Engineer: This site puts a cluster of glutamates beside exposed aromatic rings and strand edges, so a binder has to deal with charge, greasy surface and backbone polarity together. The target is a Nudix hydrolase domain-containing protein from Pseudomonadota.

Its sequence is: MHNQAICEAHPASQGEREVVAAILTHLGRVGLFRRSARVTGDVGYWHCITGFLPVAADPLKHAILEIWEETNIAESRLELSKRTILDLKSEDGKLWRVHAFHFQSQVDAVHLNWENDACCWVQVEQIGALATVSWFEKVLEALLVI

The starting minibinder, 89 residues long, is: QRTFFGRNDDDADQIYRGLKRIFRKMRRNGVDNEEADRIVGRLFPALARLARSGNIEEFIEAVEEAIDTLSPSEIVELIEQAIARLESQ

Predicted starting complex, target first:
């Protein structure tokens, strides 16, 4: 198994191409979120909780902030299960550093903000029936969710 | 060509980042989620229009600076007035 991004150096200080990606699970089901028309790209495709990482921000704290903003799930309801870093190349050739997190959530009730227009909680085997963003399976695999 | 977050151009990326910055600032300063969402819904088309003129960053920074001195209701009023001004151009 080979990840092209592992072989390339990514400038860690370049915050414009650093993101967080948080996979939420509740009682073994994966939370999927459908991108709204107000976000950039892949409108209507399913993904996880994501956001651009501000310069000098702590990736874990930022992921928790993004979860709260986009789902209303508070930090006290989350348990971190795994984190990792992926360097992924987008189709336009740009290299992105993805700070990936898997959180177990005590709740599946969400209140979505403007960034996502739908949420569902599915078994891992059901994910393939949904139109997900192109990088989604790589993040799931890196976090050992699948 | 697509970026990591899908098919984008620089204007689309600027609009999203601006919306997120203003949304986050509103929430940090006590505007509740539903009201902040409503404001973003009005702000999106206004920023999309402004991005074609190239002045979106100055607008975002001005709003961010003003929010720090205002109550939640004053923040909503400020941003609604700013949107209305953009819509009249």
């Amino acid at each position: 198994m080979h990840n092209q991004a592992i072989c390339e150096a990514h400038p860690a200080s370049q915050g414009e191409r650093e993101v967080v990606a948080a996979i939420l699970t509740h009682l073994g089901r994966v939370g999927l979120f459908r991108r709204s028309a107000r976000v950039t790209g892949d409108v209507g495709y399913w993904h996880c909780i994501t956001g651009f990482l501000p310069v000098a921000a702590d990736p874990l704290k930022h992921a928790i902030l993004e979860i709260w903003e986009e789902t209303n799930i508070a930090e006290s309801r989350l348990e971190l299960s795994k984190r990792t870093i992926l360097d992924l190349k987008s189709e336009d050739g740009k290299l992105w550093r993805v700070h990936a997190f898997h959180f177990q959530s005590q709740v599946d009730a969400v209140h979505l903000n403007w960034e996502n227009d739908a949420c569902c909680w599915v078994q891992v085997e059901q994910i393939g029936a949904l139109a997900t963003v192109s990088w989604f399976e790589k993040v799931l695999e890196a976090l050992l969710v699948i | 060509q697509r970026t990591f977050f899908g098919r984008n151009d620089d204007d689309a990326d600027q609009i999203y980042r601006g919306l997120k910055r203003i949304f986050r600032k509103m929430r940090r300063n006590g505007v509740d989620n539903e009201e902040a969402d409503r404001i973003v819904g009005r702000l999106f088309p206004a920023l999309a229009r402004l991005a074609r003129s190239g002045n979106i960053e100055e607008f975002i920074e001005a709003v961010e600076e003003a929010i720090d001195t205002l109550s939640p209701s004053e923040i909503v009023e400020l941003i609604e007035q700013a949107i209305a001004r953009l819509e009249s151009q």

Analyst: Every structure and binding outcome here is a computational estimate, and none has been measured. Each step is compared with the reference, the best design up to that point.

Engineer: The first mutation is Gln1Ser, in the binder's N-terminal loop, where the glutamine only grazes the target's Glu91. What happens?

Analyst: The ranking is about the same, so the reference stays. Serine also just brushes Glu91, exchanging one marginal contact for another.

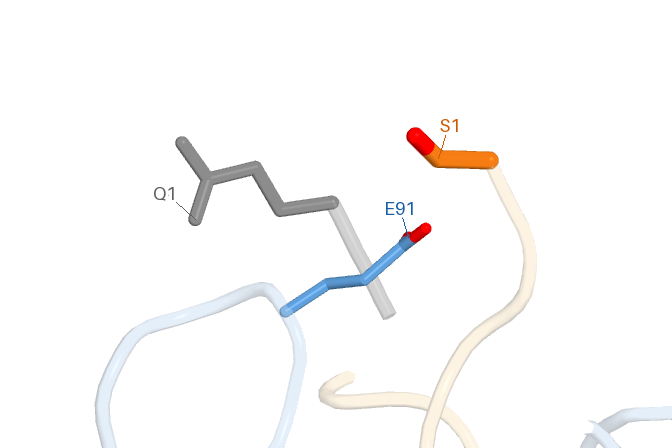
Gln1Ser near target Glu91, with the old binder overlaid on the new pose, the old side chain gray, the new one orange and the target blue. In every panel, a dashed line is a polar contact in that particular model; the text follows the consensus of the predictions, so the two can differ.

Engineer: Asp13, in the binder's first helix, lightly touches target Thr40 and Phe52. What about Asp13Arg?

Analyst: It is expected to hurt and is dropped. Arginine makes only faint contact with those residues and target Glu16. Binder Arg24 gains contact with target Glu69, but binder Arg17 comes off Phe52, perhaps because the neighbouring arginines crowd or repel each other.

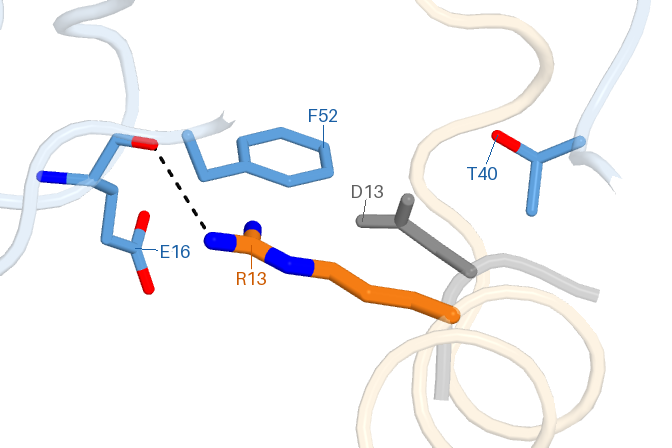
Asp13Arg with target Glu16, Thr40 and Phe52.

Engineer: Binder Arg2 forms a salt bridge with target Asp42 and rests against Glu91. How does Arg2Ala fare?

Analyst: It is predicted to be tolerated, without displacing the reference. Alanine lies against target Gly51 and Phe52, and its backbone hydrogen-bonds to Arg35 and Thr50. Those gains may just offset the lost salt bridge and the contacts that binder Phe4 and Phe5 give up.

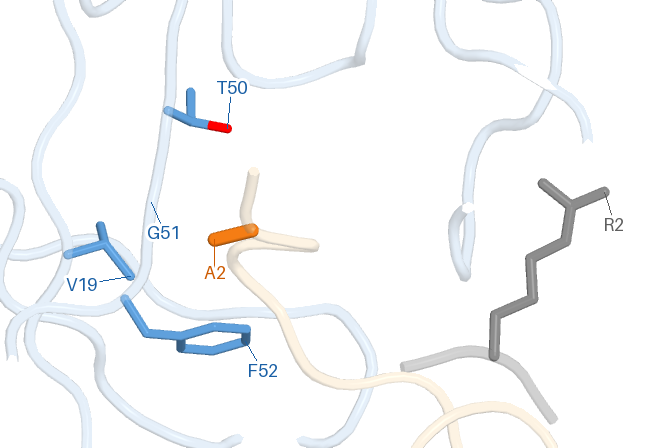
Arg2Ala with target Val19, Thr50, Gly51 and Phe52, the old binder overlaid on the new pose.

Engineer: Arg17Leu and Arg24Leu come together in the first helix. Arg17 leans on target Phe52, while Arg24 contacts target Leu65 and pairs with Glu66 and Glu69.

Analyst: The design ranks far lower and is discarded. It has no reliable bound position from which to read contacts. Removing positive charge beside the glutamates is a plausible cause, though the two mutations cannot be separated.

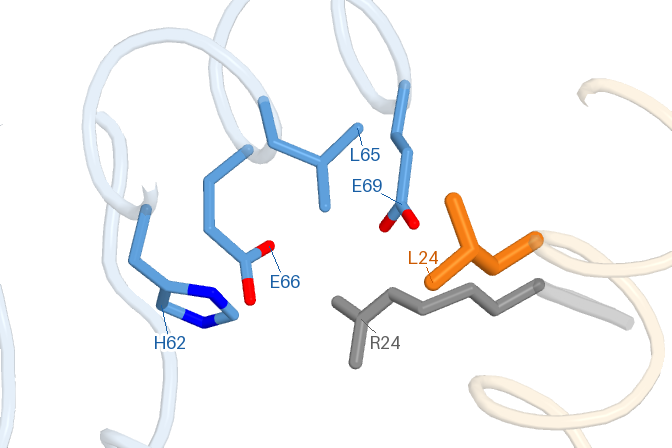
Arg24Leu with target His62, Leu65, Glu66 and Glu69.

Engineer: What about Gln1Asn with Phe23His? Gln1 skims target Glu91, and Phe23, in the first helix, covers target Glu69, Asn113 and Trp114.

Analyst: The modelled interaction gets much weaker, so neither is kept. Asn1 finds no lasting partner, His23 retains only Trp114, and binder Arg27 leaves target Trp68. The smaller, more polar ring probably covers this patch less well, although Asn1 may share the blame.

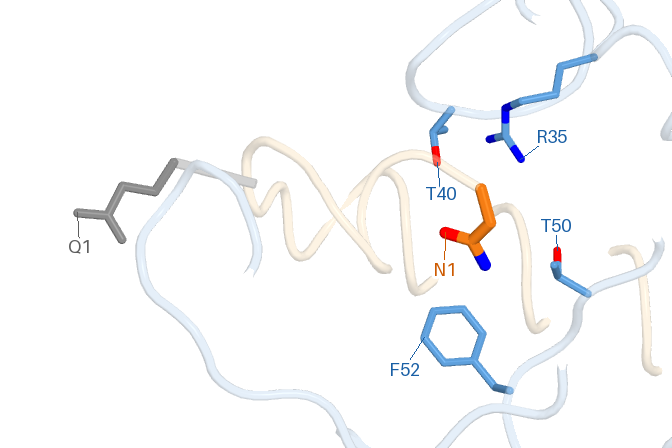
Gln1Asn with target Arg35, Thr40, Thr50 and Phe52, the old binder overlaid on the new pose.

Engineer: The next step combines Gln1Ser and Arg2Ala, replacing the residues that sit by target Glu91 and, in arginine's case, bridge to Asp42.

Analyst: The pair is predicted to boost binding and becomes the reference. Ser1 now hydrogen-bonds through its backbone to target Thr50, Glu70 and Glu115, and through its hydroxyl to Glu70. Ala2 nestles against target Val19, Thr50, Gly51 and Phe52, with backbone bonds to Arg35 and Thr50. Neither mutation helps alone, which suggests that both residues must be small for the terminus to settle fully here.

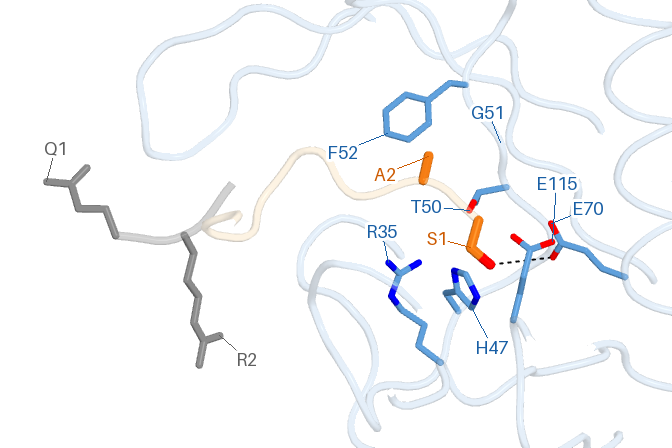
Gln1Ser and Arg2Ala with target Arg35, Thr50, Phe52, Glu70 and Glu115, the old binder overlaid on the new pose.

Engineer: In that rearranged loop, binder Phe5 lies against target Leu88, Lys89, Ser90 and Trp135. What does Phe5Met do?

Analyst: Predicted binding hardly changes, and phenylalanine stays. Methionine reaches the same residues and adds a backbone bond to target Glu91, while contacts at the binder's tip shuffle. A flexible hydrophobic chain can apparently stand in for the ring.

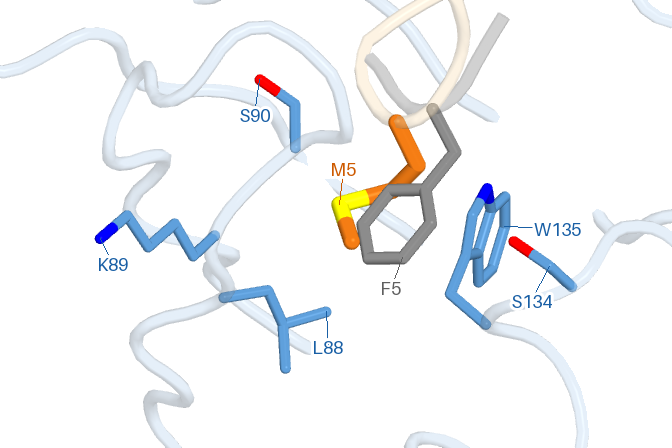
Phe5Met with target Leu88, Lys89, Ser90 and Trp135.

Engineer: Arg27, in the binder's first helix, rests on target Trp68. And Arg27His?

Analyst: That ranks lower, so arginine remains. Histidine still meets Trp68, but binder Asn33 loses its hydrogen bond to target His111. A long cationic side chain may suit the tryptophan better than a short, mostly neutral one, though the contacts leave this unsettled.

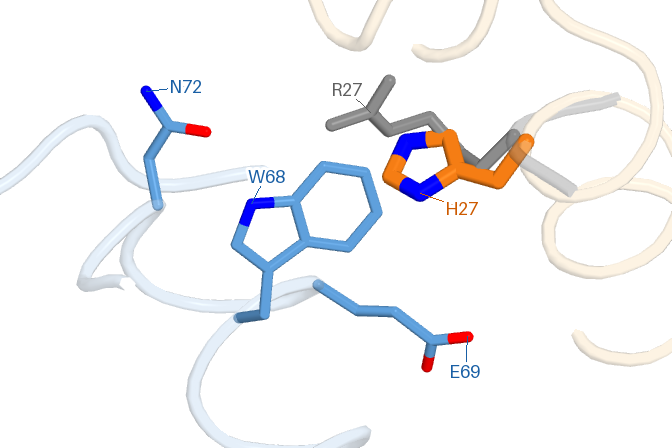
Arg27His with target Trp68, Glu69 and Asn72.

Engineer: Now take Lys20Arg with Val40Ala. Lys20, in the first helix, forms salt bridges with target Glu66, Glu69, Glu70 and Glu115. Both it and Val40, in the second helix, touch target Trp114.

Analyst: Together they are predicted to diminish binding sharply and are rejected. The binder can no longer be placed with confidence. Arginine keeps the charge, but its broad head may not fit among the glutamates, and alanine offers Trp114 less surface. Either could be responsible.

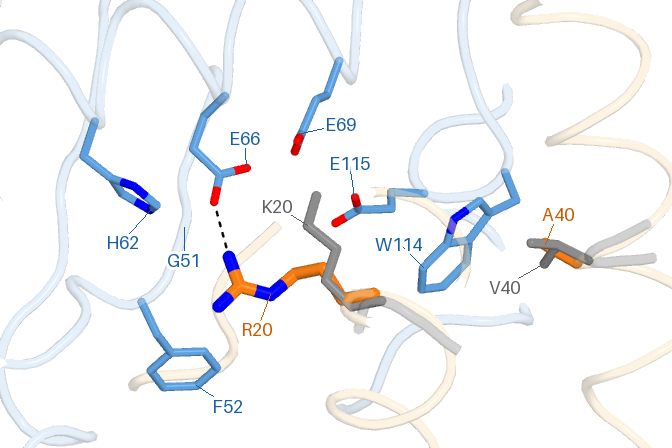
Lys20Arg and Val40Ala with target Glu66, Glu69, Trp114 and Glu115.

Engineer: Asn33, in the binder's second helix, hydrogen-bonds to target His111. What comes of Asn33Gln?

Analyst: The modelled interaction gets stronger, making this the reference. Glutamine keeps that bond, adds bonds to the backbone of target His111 and Leu112, and lies against Asn113. The extra methylene probably brings the amide within reach of the loop's main chain, outweighing some lost contact at binder Phe4 and Phe5.

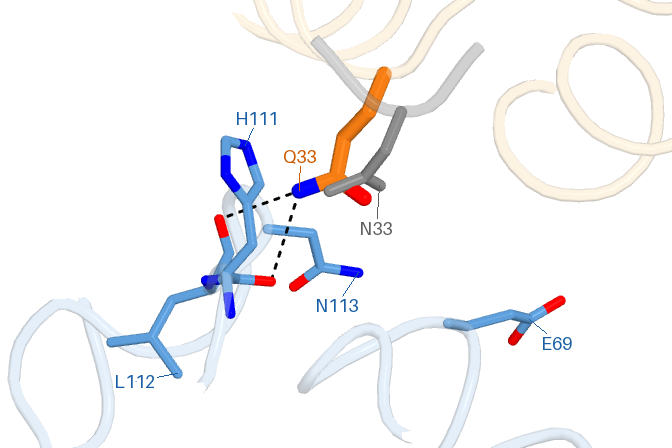
Asn33Gln with target Glu69, His111, Leu112 and Asn113.

Engineer: How about Thr3Met with Lys20Asn? Thr3, in the terminal loop, touches target Gly41, and Lys20 sits in the glutamate cluster.

Analyst: This step is predicted to be severely damaging, and the reference holds. No trustworthy bound arrangement emerges. A short, neutral asparagine cannot replace lysine's salt bridges, which is the likely explanation, but methionine's part is not isolated.

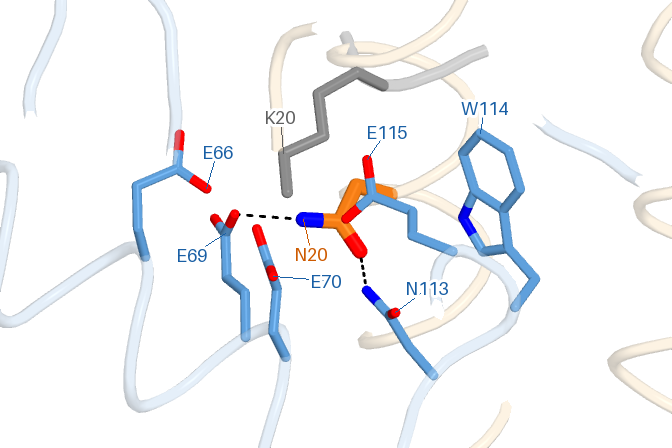
Lys20Asn with target Glu66, Glu69, Glu70 and Glu115.

Engineer: And Thr3Tyr alone, changing that same threonine beside target Gly41?

Analyst: It is predicted to be advantageous and is carried forward. Tyrosine spreads across target Thr40, Gly41 and Asp42. Binder Phe4 regains a backbone bond to target Trp96, and binder Phe5 forms one with target Glu91. The broad ring seems to cover more of the target's loop while steadying its own neighbours.

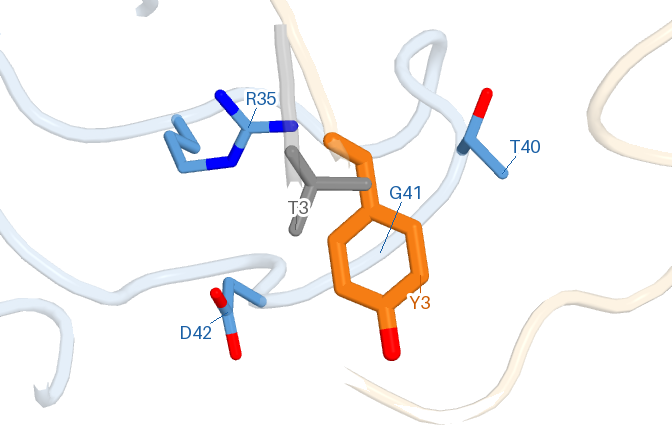
Thr3Tyr with target Arg35, Thr40, Gly41 and Asp42.

Engineer: Binder Ala2 sits against target Gly51 and Phe52, its backbone bonded to Arg35 and Thr50. What follows from Ala2Gln?

Analyst: It ranks much lower, so alanine is retained. Glutamine lies by target Glu91 instead, and binder Ser1 loses its bonds to target Thr50 and Glu70. Like the original arginine, it appears too large for the recess that alanine occupies.

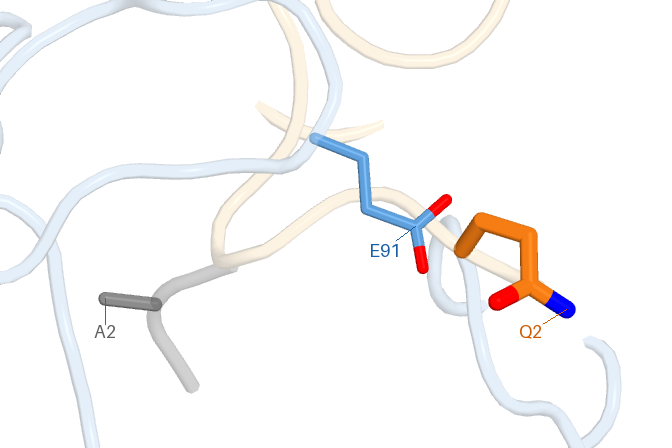
Ala2Gln with target Glu91, the old binder overlaid on the new pose.

Engineer: Next are Lys20His and Arg28Lys, both in the first helix. Lys20 has its glutamate partners and target Trp114, while Arg28 only skims target Leu65.

Analyst: They are expected to hurt badly, and neither is adopted. His20 keeps Trp114 but none of the salt bridges, Lys28 has no stable partner, and binder Arg24 slips off Leu65. Lost charge pairing is the likeliest cause, although the accompanying mutation again prevents a firm attribution.

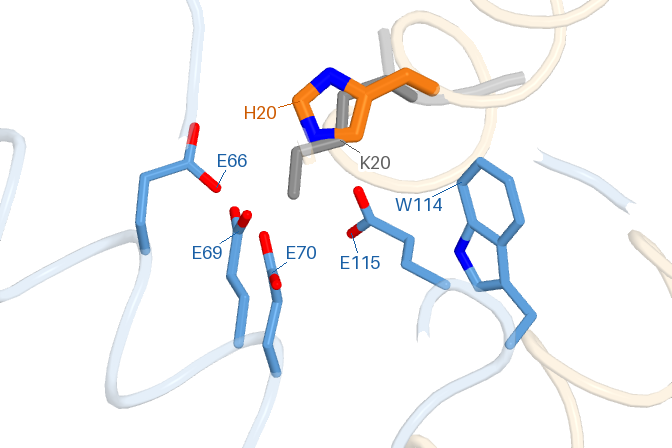
Lys20His with target Glu66, Glu69, Glu70, Trp114 and Glu115.

Engineer: In the second helix, Asp37Asn comes with Ala48Gln. Asp37 contacts target Asn113 and Trp114 and bonds to the latter's backbone. Ala48 has no consistent target contact.

Analyst: The ranking is essentially level, leaving the reference in place. Asn37 bonds to the backbone of target Leu112 and Trp114, while binder Gln33 gives up its bond to Leu112. Other hydrogen bonds appear nearby, but Gln48 stays unengaged. This looks like a redistribution of contacts with little net benefit.

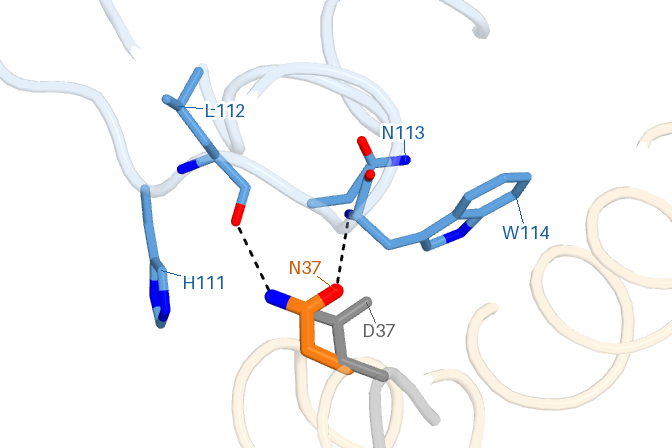
Asp37Asn with target His111, Leu112, Asn113 and Trp114.

Engineer: What does Ala48Gln do by itself, given that the alanine has no regular partner on the target?

Analyst: It is predicted to be tolerated but is not taken up. Glutamine likewise makes no persistent contact. That suggests Asp37Asn is also roughly neutral in the previous step.

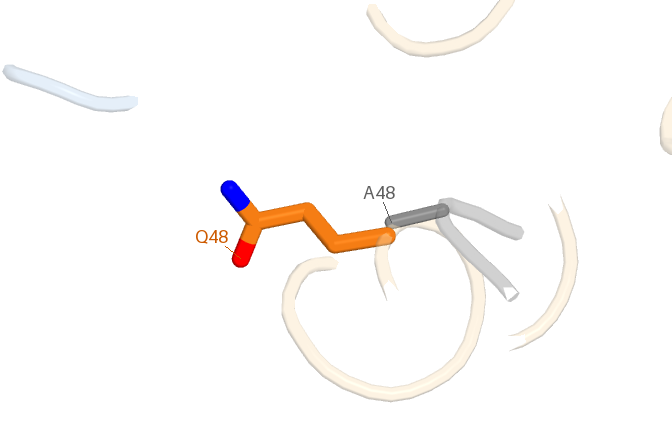
Ala48Gln, with no target residue close enough to be drawn.

Engineer: Consider Asn8Glu with Ile39Leu. Asn8, in the binder's loop, brushes target Thr40, and Ile39, in the second helix, has no sustained contact with the target.

Analyst: The modelled interaction is about as strong as before, so the reference is unchanged. Glu8 forms a salt bridge with target Lys94 but also approaches the negatively charged Asp92, and the two effects may cancel. Leu39 stays out of the interface.

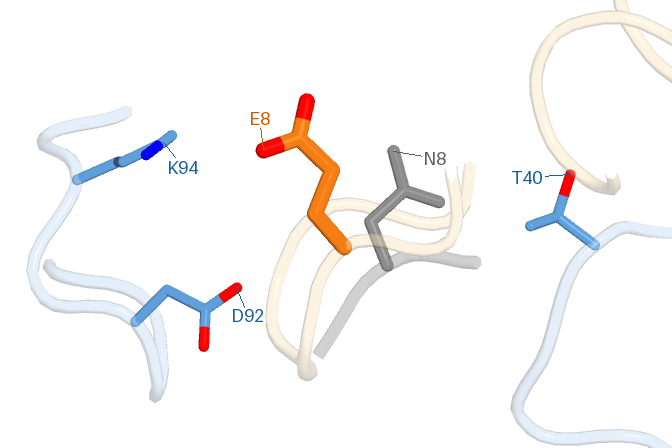
Asn8Glu with target Thr40, Asp92 and Lys94.

Engineer: Which design is best overall?

Analyst: The one carrying Gln1Ser, Arg2Ala, Thr3Tyr and Asn33Gln. It ranks far higher than the start, and its interface is predicted with confidence.

Its sequence is: SAYFFGRNDDDADQIYRGLKRIFRKMRRNGVDQEEADRIVGRLFPALARLARSGNIEEFIEAVEEAIDTLSPSEIVELIEQAIARLESQ

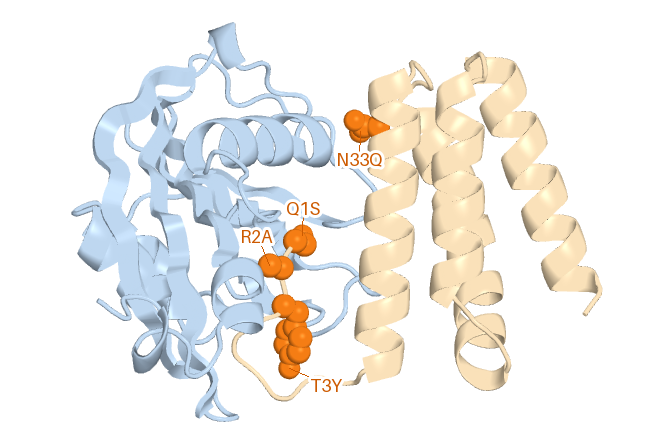
The whole final complex, with the target pale blue, the binder pale orange and the side chains that differ from the start as orange spheres.

Engineer: So what does this target want from a binder?

Analyst: The predictions favor small residues at binder positions 1 and 2 together, letting the backbone bond to target Arg35, Thr50 and Glu70. They favor a broad ring at position 3, followed by hydrophobic side chains: Phe4 against target Val19, Trp96, Val98 and Trp135, and phenylalanine or methionine at position 5.

Along the helices, they favor Lys20 and Arg24 facing the target's glutamates, and Arg27 on target Trp68. Binder Tyr16, Leu19, Phe23 and Val40 supply aromatic and aliphatic surface around target Trp114. Glutamine at position 33 and aspartate or asparagine at 37 hydrogen-bond to the backbone of that same target loop.

They disfavor bulk at position 2, arginine at 13 and histidine at 27. Every design that replaces Lys20, Phe23 or the Arg17 and Arg24 pair also ranks far lower, so those are best preserved, bearing in mind that this evidence comes entirely from paired mutations.